Fitting a two-helix minibinder to NifQ

The chemical problem at this site is one of mixed surfaces. Our target, the nitrogen fixation protein NifQ from Vibrio, presents a helix whose greasy side chains lie among charged ones, and nearby a loop containing cysteines and a proline. A binder must cover the nonpolar patches while accommodating their polar neighbors. All the structures and binding changes here are computed, not measured.

The target: MGRRDELLRFWQHIVTAYCADQTTLPPFLGLSQGDCATLMDQLDNIGGSLHRHRCSMQILPLSTEKQAVFYDLLRLRADETEQISQLLAKHVNTDSFYSCFAVRVISCACMGSSHLWSDLGLPERPVLGEMIRHYFPALHQKNVHNMRWKRFFYKQLCEAGGDYVCRAPSCAECSSYSECYSVTD

Our starting binder, 67 residues long and the first lead: SKEENIKFLKEMYDINLEYKNSFVKKLEKIAGKESKKKSKAFLKSQIEIFSELLEVLQKRLERVINQ

Co-folded model of the target and the binder:
């Protein structure tokens, strides 16, 4: 998959939803300002003039309260975000320019309260599956039972931790490691 | 708008309260198990983090309501 295909398949959706204030991603998608500007510029270039996406790259699209809450989430849950980032970075495909963007943006989106594909601004879960297969092929292969991706990431962290307690924050899904990560339930 | 911000802050508060309560419930289930030292420490740390986050969210909500 080439750079143009990655932009059209994944990043255009993510950026469009972010600029329309339809997601709760942190400022600059969680990227550095320079990296976000690079991504926005490359999206502007791919369709020609009439179909150019014009996000307000100089002005954050989120309301001030959403921005403040996401800074608080990132500050207070920094260790959790870092652990997810390290998991993703260990499996990242280094062949793509956007691989490090995917690590950071997905890690930040995991702090959201909805399904990961929705918090990223992707149109549906299969597109998230394609994105993970492209950027993290070895990790994608490990999800043999097609578990929800955010839940799967926390399962990987729990197995690395060795104590087998469910590290996922959702109480609706489990009361023990077995129940939380069981593929039969 | 003020109403949109209040709705957003209440929703964020409610979901993070649910997360805190999930960790409390998990800690209660393993509280008597001596072999679960790392898990207890992790759960206690998460409860503290989410308690602090809830305090921050409540403070923001009060500020927005009182504008």
């Amino acid at each position: 998959m080439g750079r143009r295909d990655e932009l059209l398949r994944f990043w255009q959706h993510i950026v469009t939803a972010y600029c329309a204030d339809q997601t709760t991603l942190p400022p600059f998608l969680g990227l550095s300002q320079g990296d976000c500007a690079t991504l926005m510029d490359q999206l502007d270039n791919i369709g020609g003039s009439l179909h150019r996406h014009r996000c307000s790259m100089q002005i954050l699209p989120l309301s001030t309260e959403k921005q403040a809450v996401f800074y608080d989430l990132l500050r207070l849950r920094a260790d959790e975000t870092e652990q997810i980032s390290q998991l993703l970075a260990k499996h990242v495909n280094t062949d793509s320019f956007y691989s490090c963007f995917a690590v950071r943006v997905i890690s930040c989106a995991c702090m959201g309260s909805s399904h990961l594909w929705s918090d990223l601004g992707l149109p549906e879960r299969p597109v998230l599956g394609e994105m993970i297969r492209h950027y993290f092929p070895a990790l994608h292969q490990k999800n043999v039972h097609n578990m929800r991706w955010k839940r799967f990431f926390y399962k990987q962290l729990c197995e690395a931790g060795g104590d087998y307690v469910c590290r996922a924050p959702s109480c609706a899904e489990c009361s023990s490691y077995s129940e939380c990560y069981s593929v039969t339930d | 708008s003020k109403e949109e911000n209040i709705k957003f802050l209440k929703e964020m508060y409610d979901i993070n309260l649910e997360y805190k309560n999930s960790f409390v419930k998990k800690l209660e289930k393993i509280a008597g198990k001596e072999s679960k030292k790392k898990s207890k420490a992790f759960l206690k740390s998460q409860i503290e983090i989410f308690s602090e986050l809830l305090e921050v969210l409540q403070k923001r909500l009060e500020r927005v309501i009182n504008q």

1. We begin with K36R, in the binder's connecting loop, where Lys36 only grazes the target's Asp163. The mutant is predicted to outperform the starting design. Arg36 forms a salt bridge with Asp163 and a hydrogen bond to the target backbone at Tyr164, probably because its broad guanidinium group can serve both partners. We keep it.

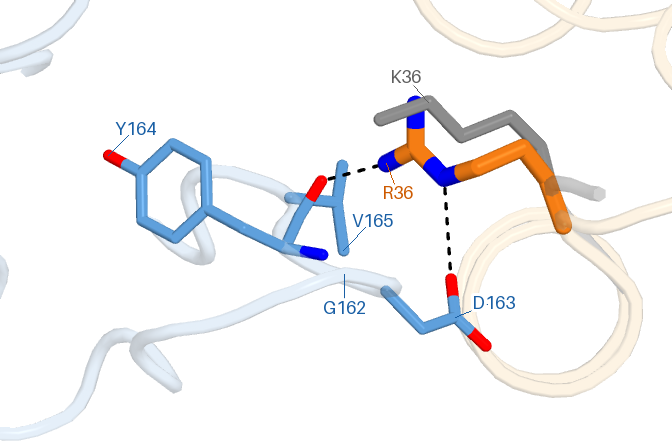
K36R beside the target's Asp163 and Tyr164, with the old side chain gray, the new one orange and target residues blue. In every panel, a dashed line is a polar contact in that particular model; the text goes by what most predictions agree on, which may be fewer bonds.

2. N16D changes a first-helix asparagine that brushes the target's Leu73 and Arg77. The modelled hold on the target is much weaker. Asp16 finds no steady partner. The contacts explain little, though an unpaired charge near a leucine may be costly.

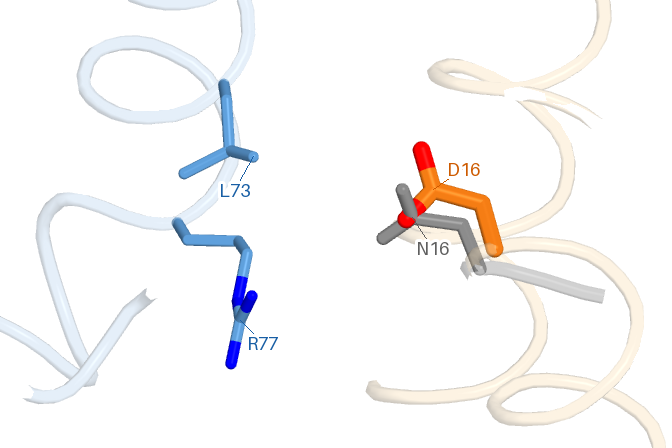
N16D near the target's Leu73 and Arg77.

3. F42D replaces a second-helix ring lying against Val165 and Arg167 in the target's loop. This binder is expected to attach less firmly. Asp42 touches only Val165, the pose shifts, and the binder's Tyr19 leaves the target's Pro169 and Ser170. Apparently a small carboxylate cannot replace the ring's flat surface, even near an arginine.

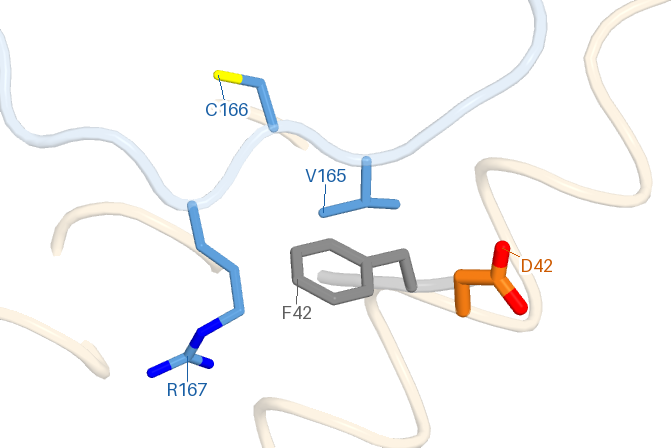
F42D with the target's Val165, Cys166 and Arg167.

4. Next door, L43Y alters a leucine resting on the target's Val165. This form is predicted to perform better than the current lead. Tyr43 hydrogen-bonds to the target backbone at Cys166, while the binder's Lys26 and Ser39 give up hydrogen bonds to the loop. The gain may come from a bulky side chain with a polar tip. It joins K36R in the lead.

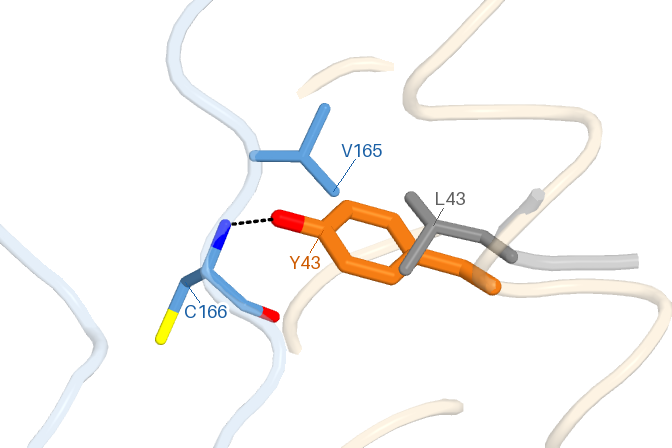
L43Y beside the target's Val165 and Cys166.

5. E18Q/F50S changes both helices: Glu18 skims the target's Pro169, and Phe50 leans on its Arg77. The mutant falls far below the current lead in the prediction. Neither new residue makes a steady contact, and the binder's Phe23 loses the target loop. Removing the ring from Arg77 is a plausible cause, but we cannot separate the mutations.

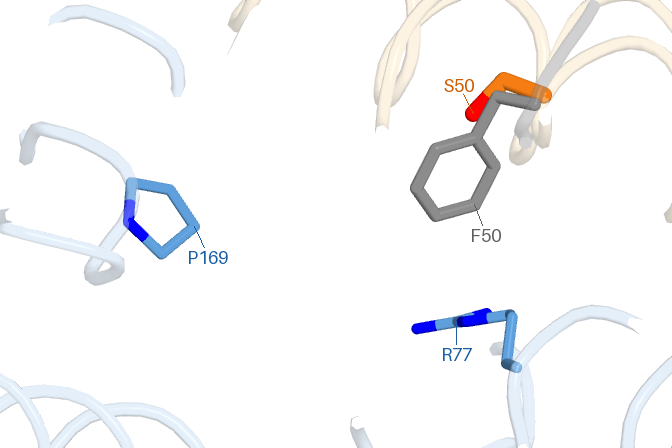
F50S, with the target's Arg77 and Pro169.

6. S22F replaces a first-helix serine that hydrogen-bonds to the target backbone at Pro169. The computed hold is weaker. Phe22 covers the target's Arg167, Ala168 and Pro169, but the binder's Tyr19 and Phe23 lose contacts there. The new ring seems to displace its neighbors while sacrificing a hydrogen bond.

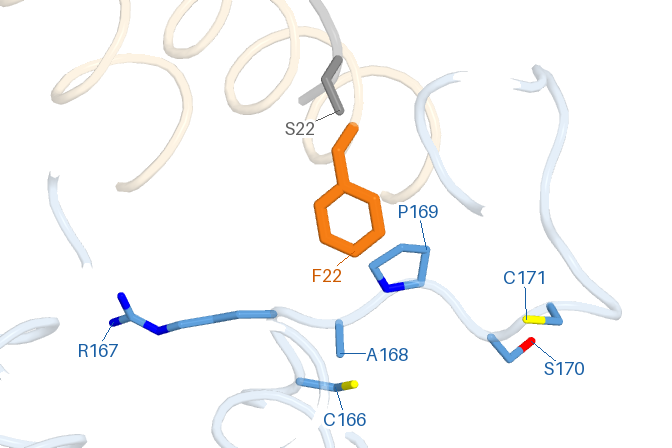
S22F along the target loop from Cys166 to Cys171.

7. N5A shortens a residue near the binder's N terminus that sits against the target's Glu65. We expect this binder to attach less firmly. Ala5 hardly reaches Glu65, and the distant Tyr43 of the binder loses its hydrogen bond. A methyl group is perhaps too short here.

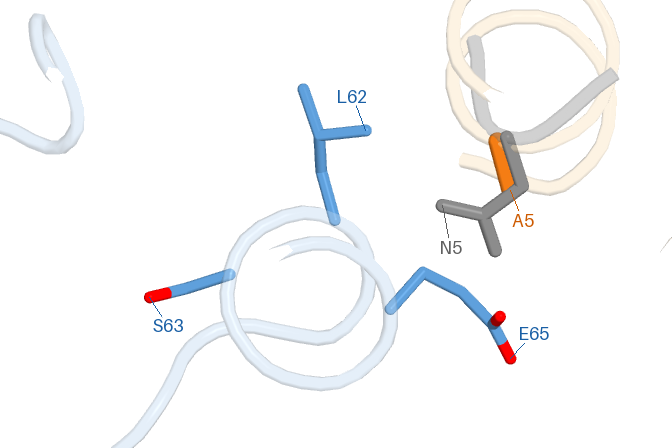
N5A near the target's Leu62, Ser63 and Glu65.

8. One turn along, F8D replaces a ring seated on the target's Lys66 and Val69. This form is predicted to do far worse than the current lead. No reliable bound arrangement emerges, so we cannot describe new contacts. Presumably a charge is a poor substitute for nonpolar bulk here.

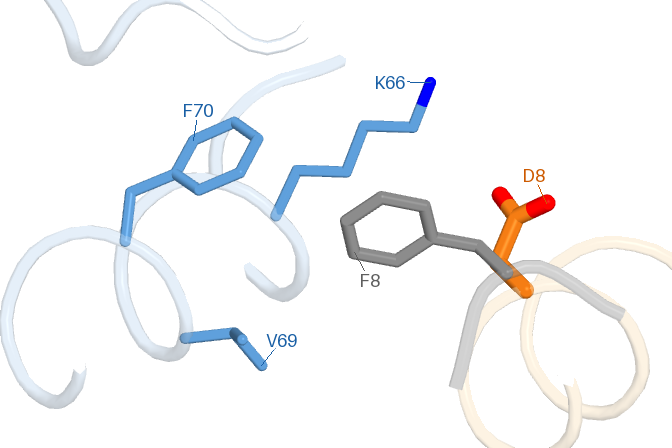
F8D with the target's Lys66, Val69 and Phe70.

9. We return to F42D, now alongside Tyr43, again removing the ring from the target's Val165 and Arg167. In the model, the mutant badly underperforms the current lead. Asp42 retains only Val165, and the binder's Phe23 comes off the target's Ala168 and Pro169. In both backgrounds, the ring appears to steady neighboring contacts.

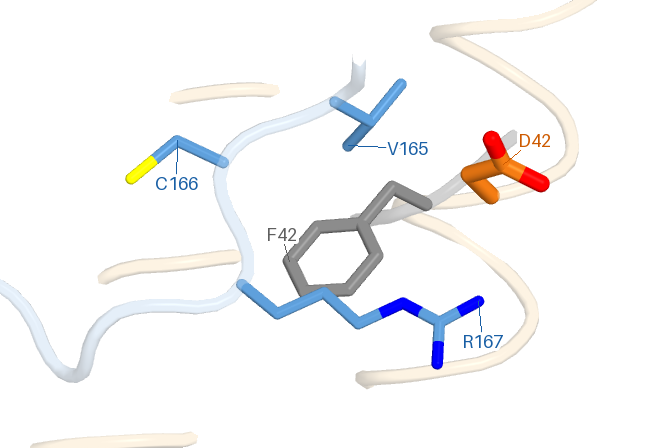
F42D beside the target's Val165 and Arg167.

10. E52A removes a second-helix glutamate that pairs with the target's Arg75 and touches its Leu76. The predicted hold is much weaker. Ala52 still meets Leu76, but the salt bridge is gone, which suggests that charge pairing matters in this lead.

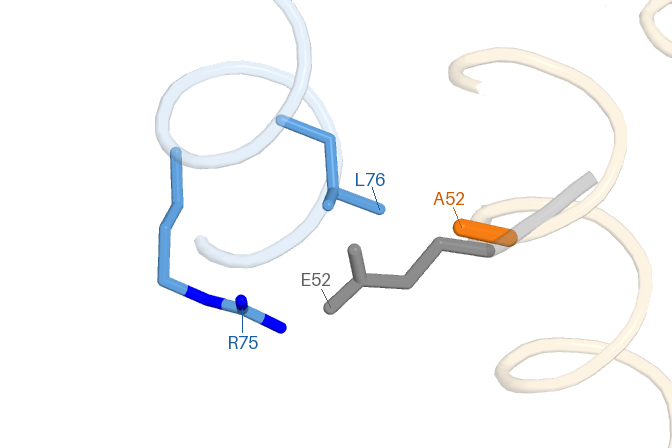
E52A with the target's Arg75 and Leu76.

11. K29V alters a first-helix lysine with no consistent target contact. The binder is expected to attach about as firmly as before. Val29 touches the target's Ser182, a contact that seems too peripheral to matter. The lead stands.

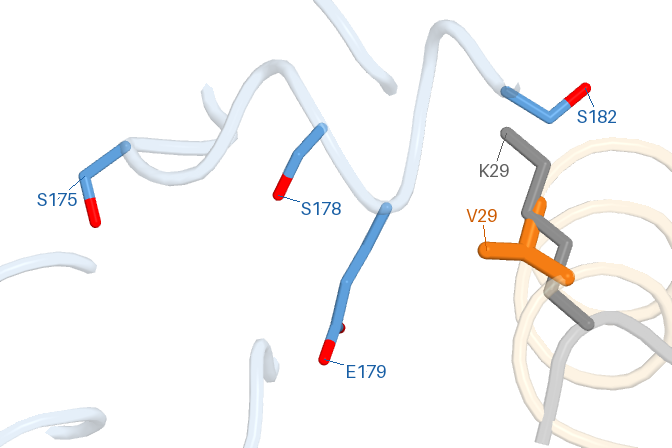
K29V near the target's Glu179 and Ser182.

12. F8S again takes the ring off the target's Lys66 and Val69, this time substituting a neutral residue. The form is computed to perform far worse than the current lead, with no dependable pose. Since serine and aspartate both fare so poorly, losing the ring is the likely common cause.

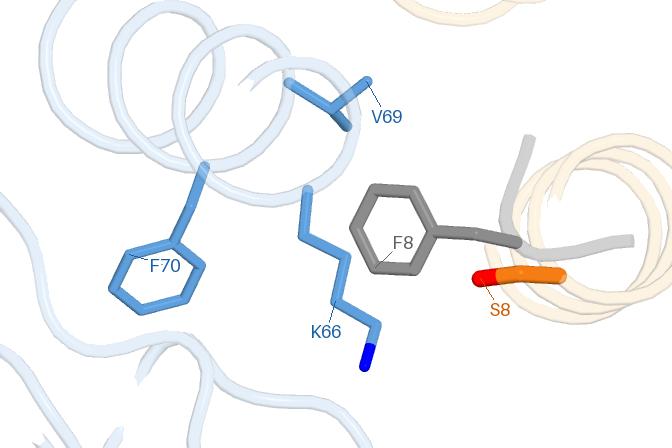
F8S with the target's Lys66, Val69 and Phe70.

13. I49V/L53I adjusts the second helix, where Ile49 rests on the target's Leu76, and Leu53 on its Leu73 and Leu76. The mutant is predicted to outperform the current lead. Val49 makes only glancing contact, while Ile53 adds the target's Arg77, and the binder's Met12 moves from the target's Val69 to Phe70. The helices may fit together better, though neither mutation earns credit alone. The binder's Glu52 loses its salt bridge, so that pairing is apparently dispensable here. Both mutations go forward.

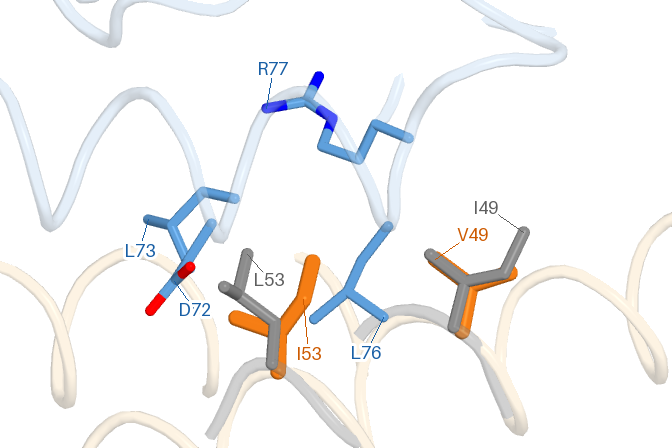
I49V/L53I against the target's Leu73, Leu76 and Arg77.

14. F42H puts a different residue where phenylalanine covers the target's Val165 and Arg167. The modelled hold is essentially unchanged. His42 keeps both contacts and hydrogen-bonds to Arg167. Together with the aspartate results, this suggests that a flat ring matters more than strong hydrophobicity. We retain phenylalanine.

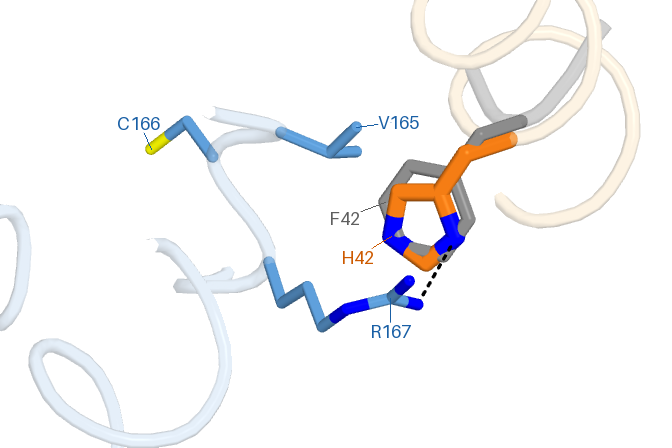
F42H with the target's Val165 and Arg167.

15. K26R changes a first-helix lysine that touches the target's Cys166 and hydrogen-bonds to its backbone at Ala168. We expect about equally firm attachment. Arg26 bonds to the backbone at both positions, but the binder's Phe23 loses Ala168, perhaps offsetting any gain. Lysine stays.

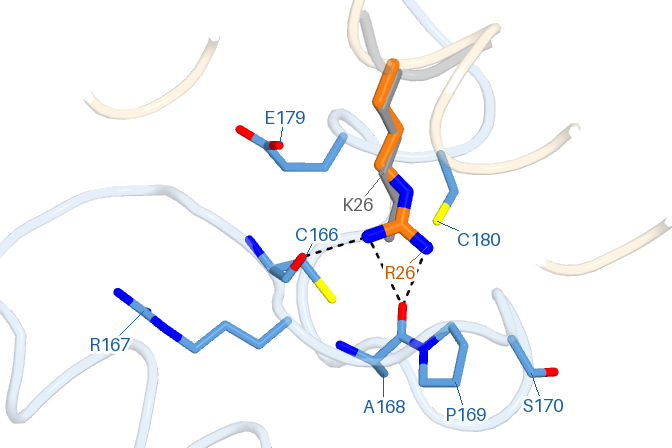
K26R near the target's Cys166 and Ala168.

16. K26R/F42H combines those mutations, replacing the lysine at the target's Cys166 and Ala168 and the ring on its Val165 and Arg167. The predicted performance is on a par with the current lead. Arg26 makes both backbone bonds, and His42 packs without its hydrogen bond. These look like equivalent ways of holding the loop, so the lead remains.

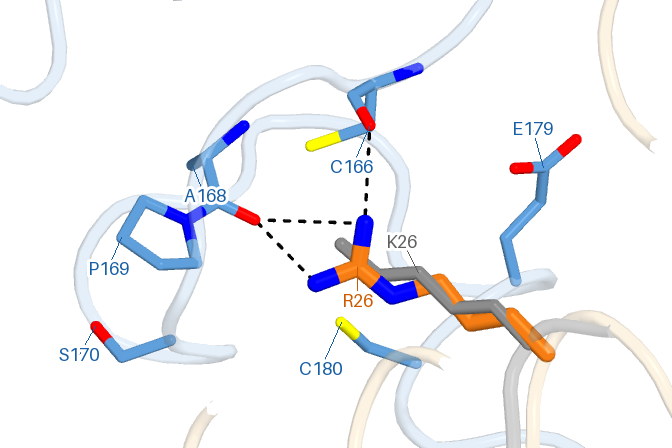
K26R beside the target's Cys166, Ala168 and Pro169.

17. N5D/F42H changes the asparagine against the target's Glu65 and the ring over its Val165 and Arg167. The mutant performs like the current lead in the calculation, and we set it aside. Both new residues preserve those contacts. Aspartate is tolerated even beside a glutamate, so, recalling alanine, size may matter more than charge at position 5.

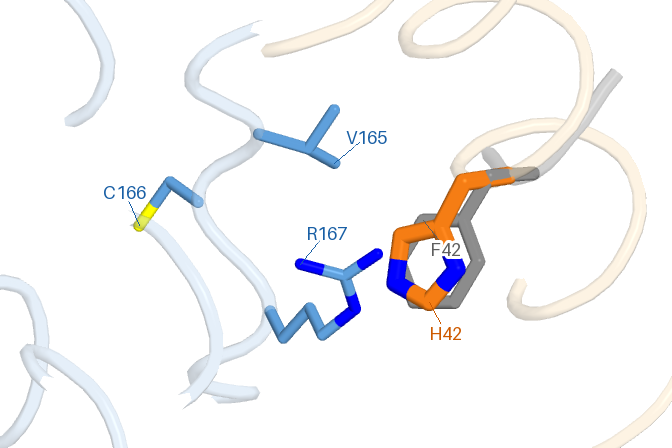
F42H with the target's Val165, Cys166 and Arg167.

18. S45K lengthens a second-helix serine that has no steady target partner. The predicted hold is about the same. Lys45 just reaches the target's Asp79, probably too loosely for the opposite charges to help. We keep serine.

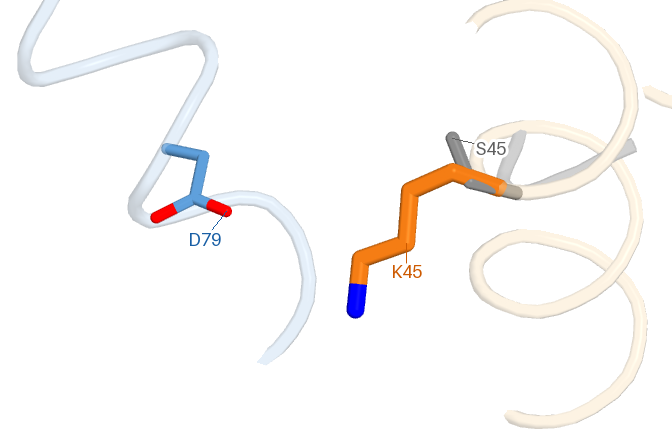
S45K near the target's Asp79.

The best design is therefore K36R/L43Y/I49V/L53I, predicted to bind far better than the start, with a confidently modelled interface.

Its sequence: SKEENIKFLKEMYDINLEYKNSFVKKLEKIAGKESRKKSKAFYKSQIEVFSEILEVLQKRLERVINQ

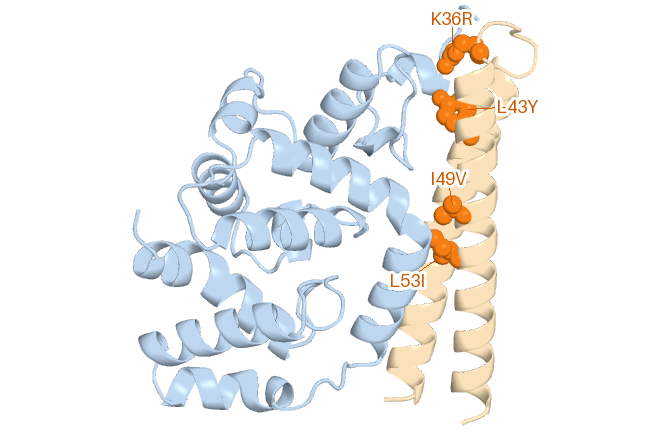
The final complex, with the target pale blue, the binder pale orange and the mutated side chains as orange spheres.

So what does NifQ want? Along its helix, the predictions favor nonpolar cover: the binder's Phe8 over the target's Lys66, Val69 and Phe70, and branched residues at binder positions 49 and 53, with Ile53 meeting the target's Leu73, Leu76 and Arg77. They support keeping the binder's Glu52, a side chain of asparagine's size at position 5, and, less certainly, Phe50.

At the target's loop, they favor a ring at binder position 42, phenylalanine or histidine, and hydrogen-bond donors: serine at 22, lysine or arginine at 26, arginine at 36 and tyrosine at 43. The partners of those last two are less certain, since both engage the target's Glu179 in the final model.

The predictions argue against small polar residues at binder position 8, aspartate at 16 or 42, alanine at 5 or 52, and a crowding ring at 22. Light extra contacts from positions 29 and 45 bring no predicted benefit.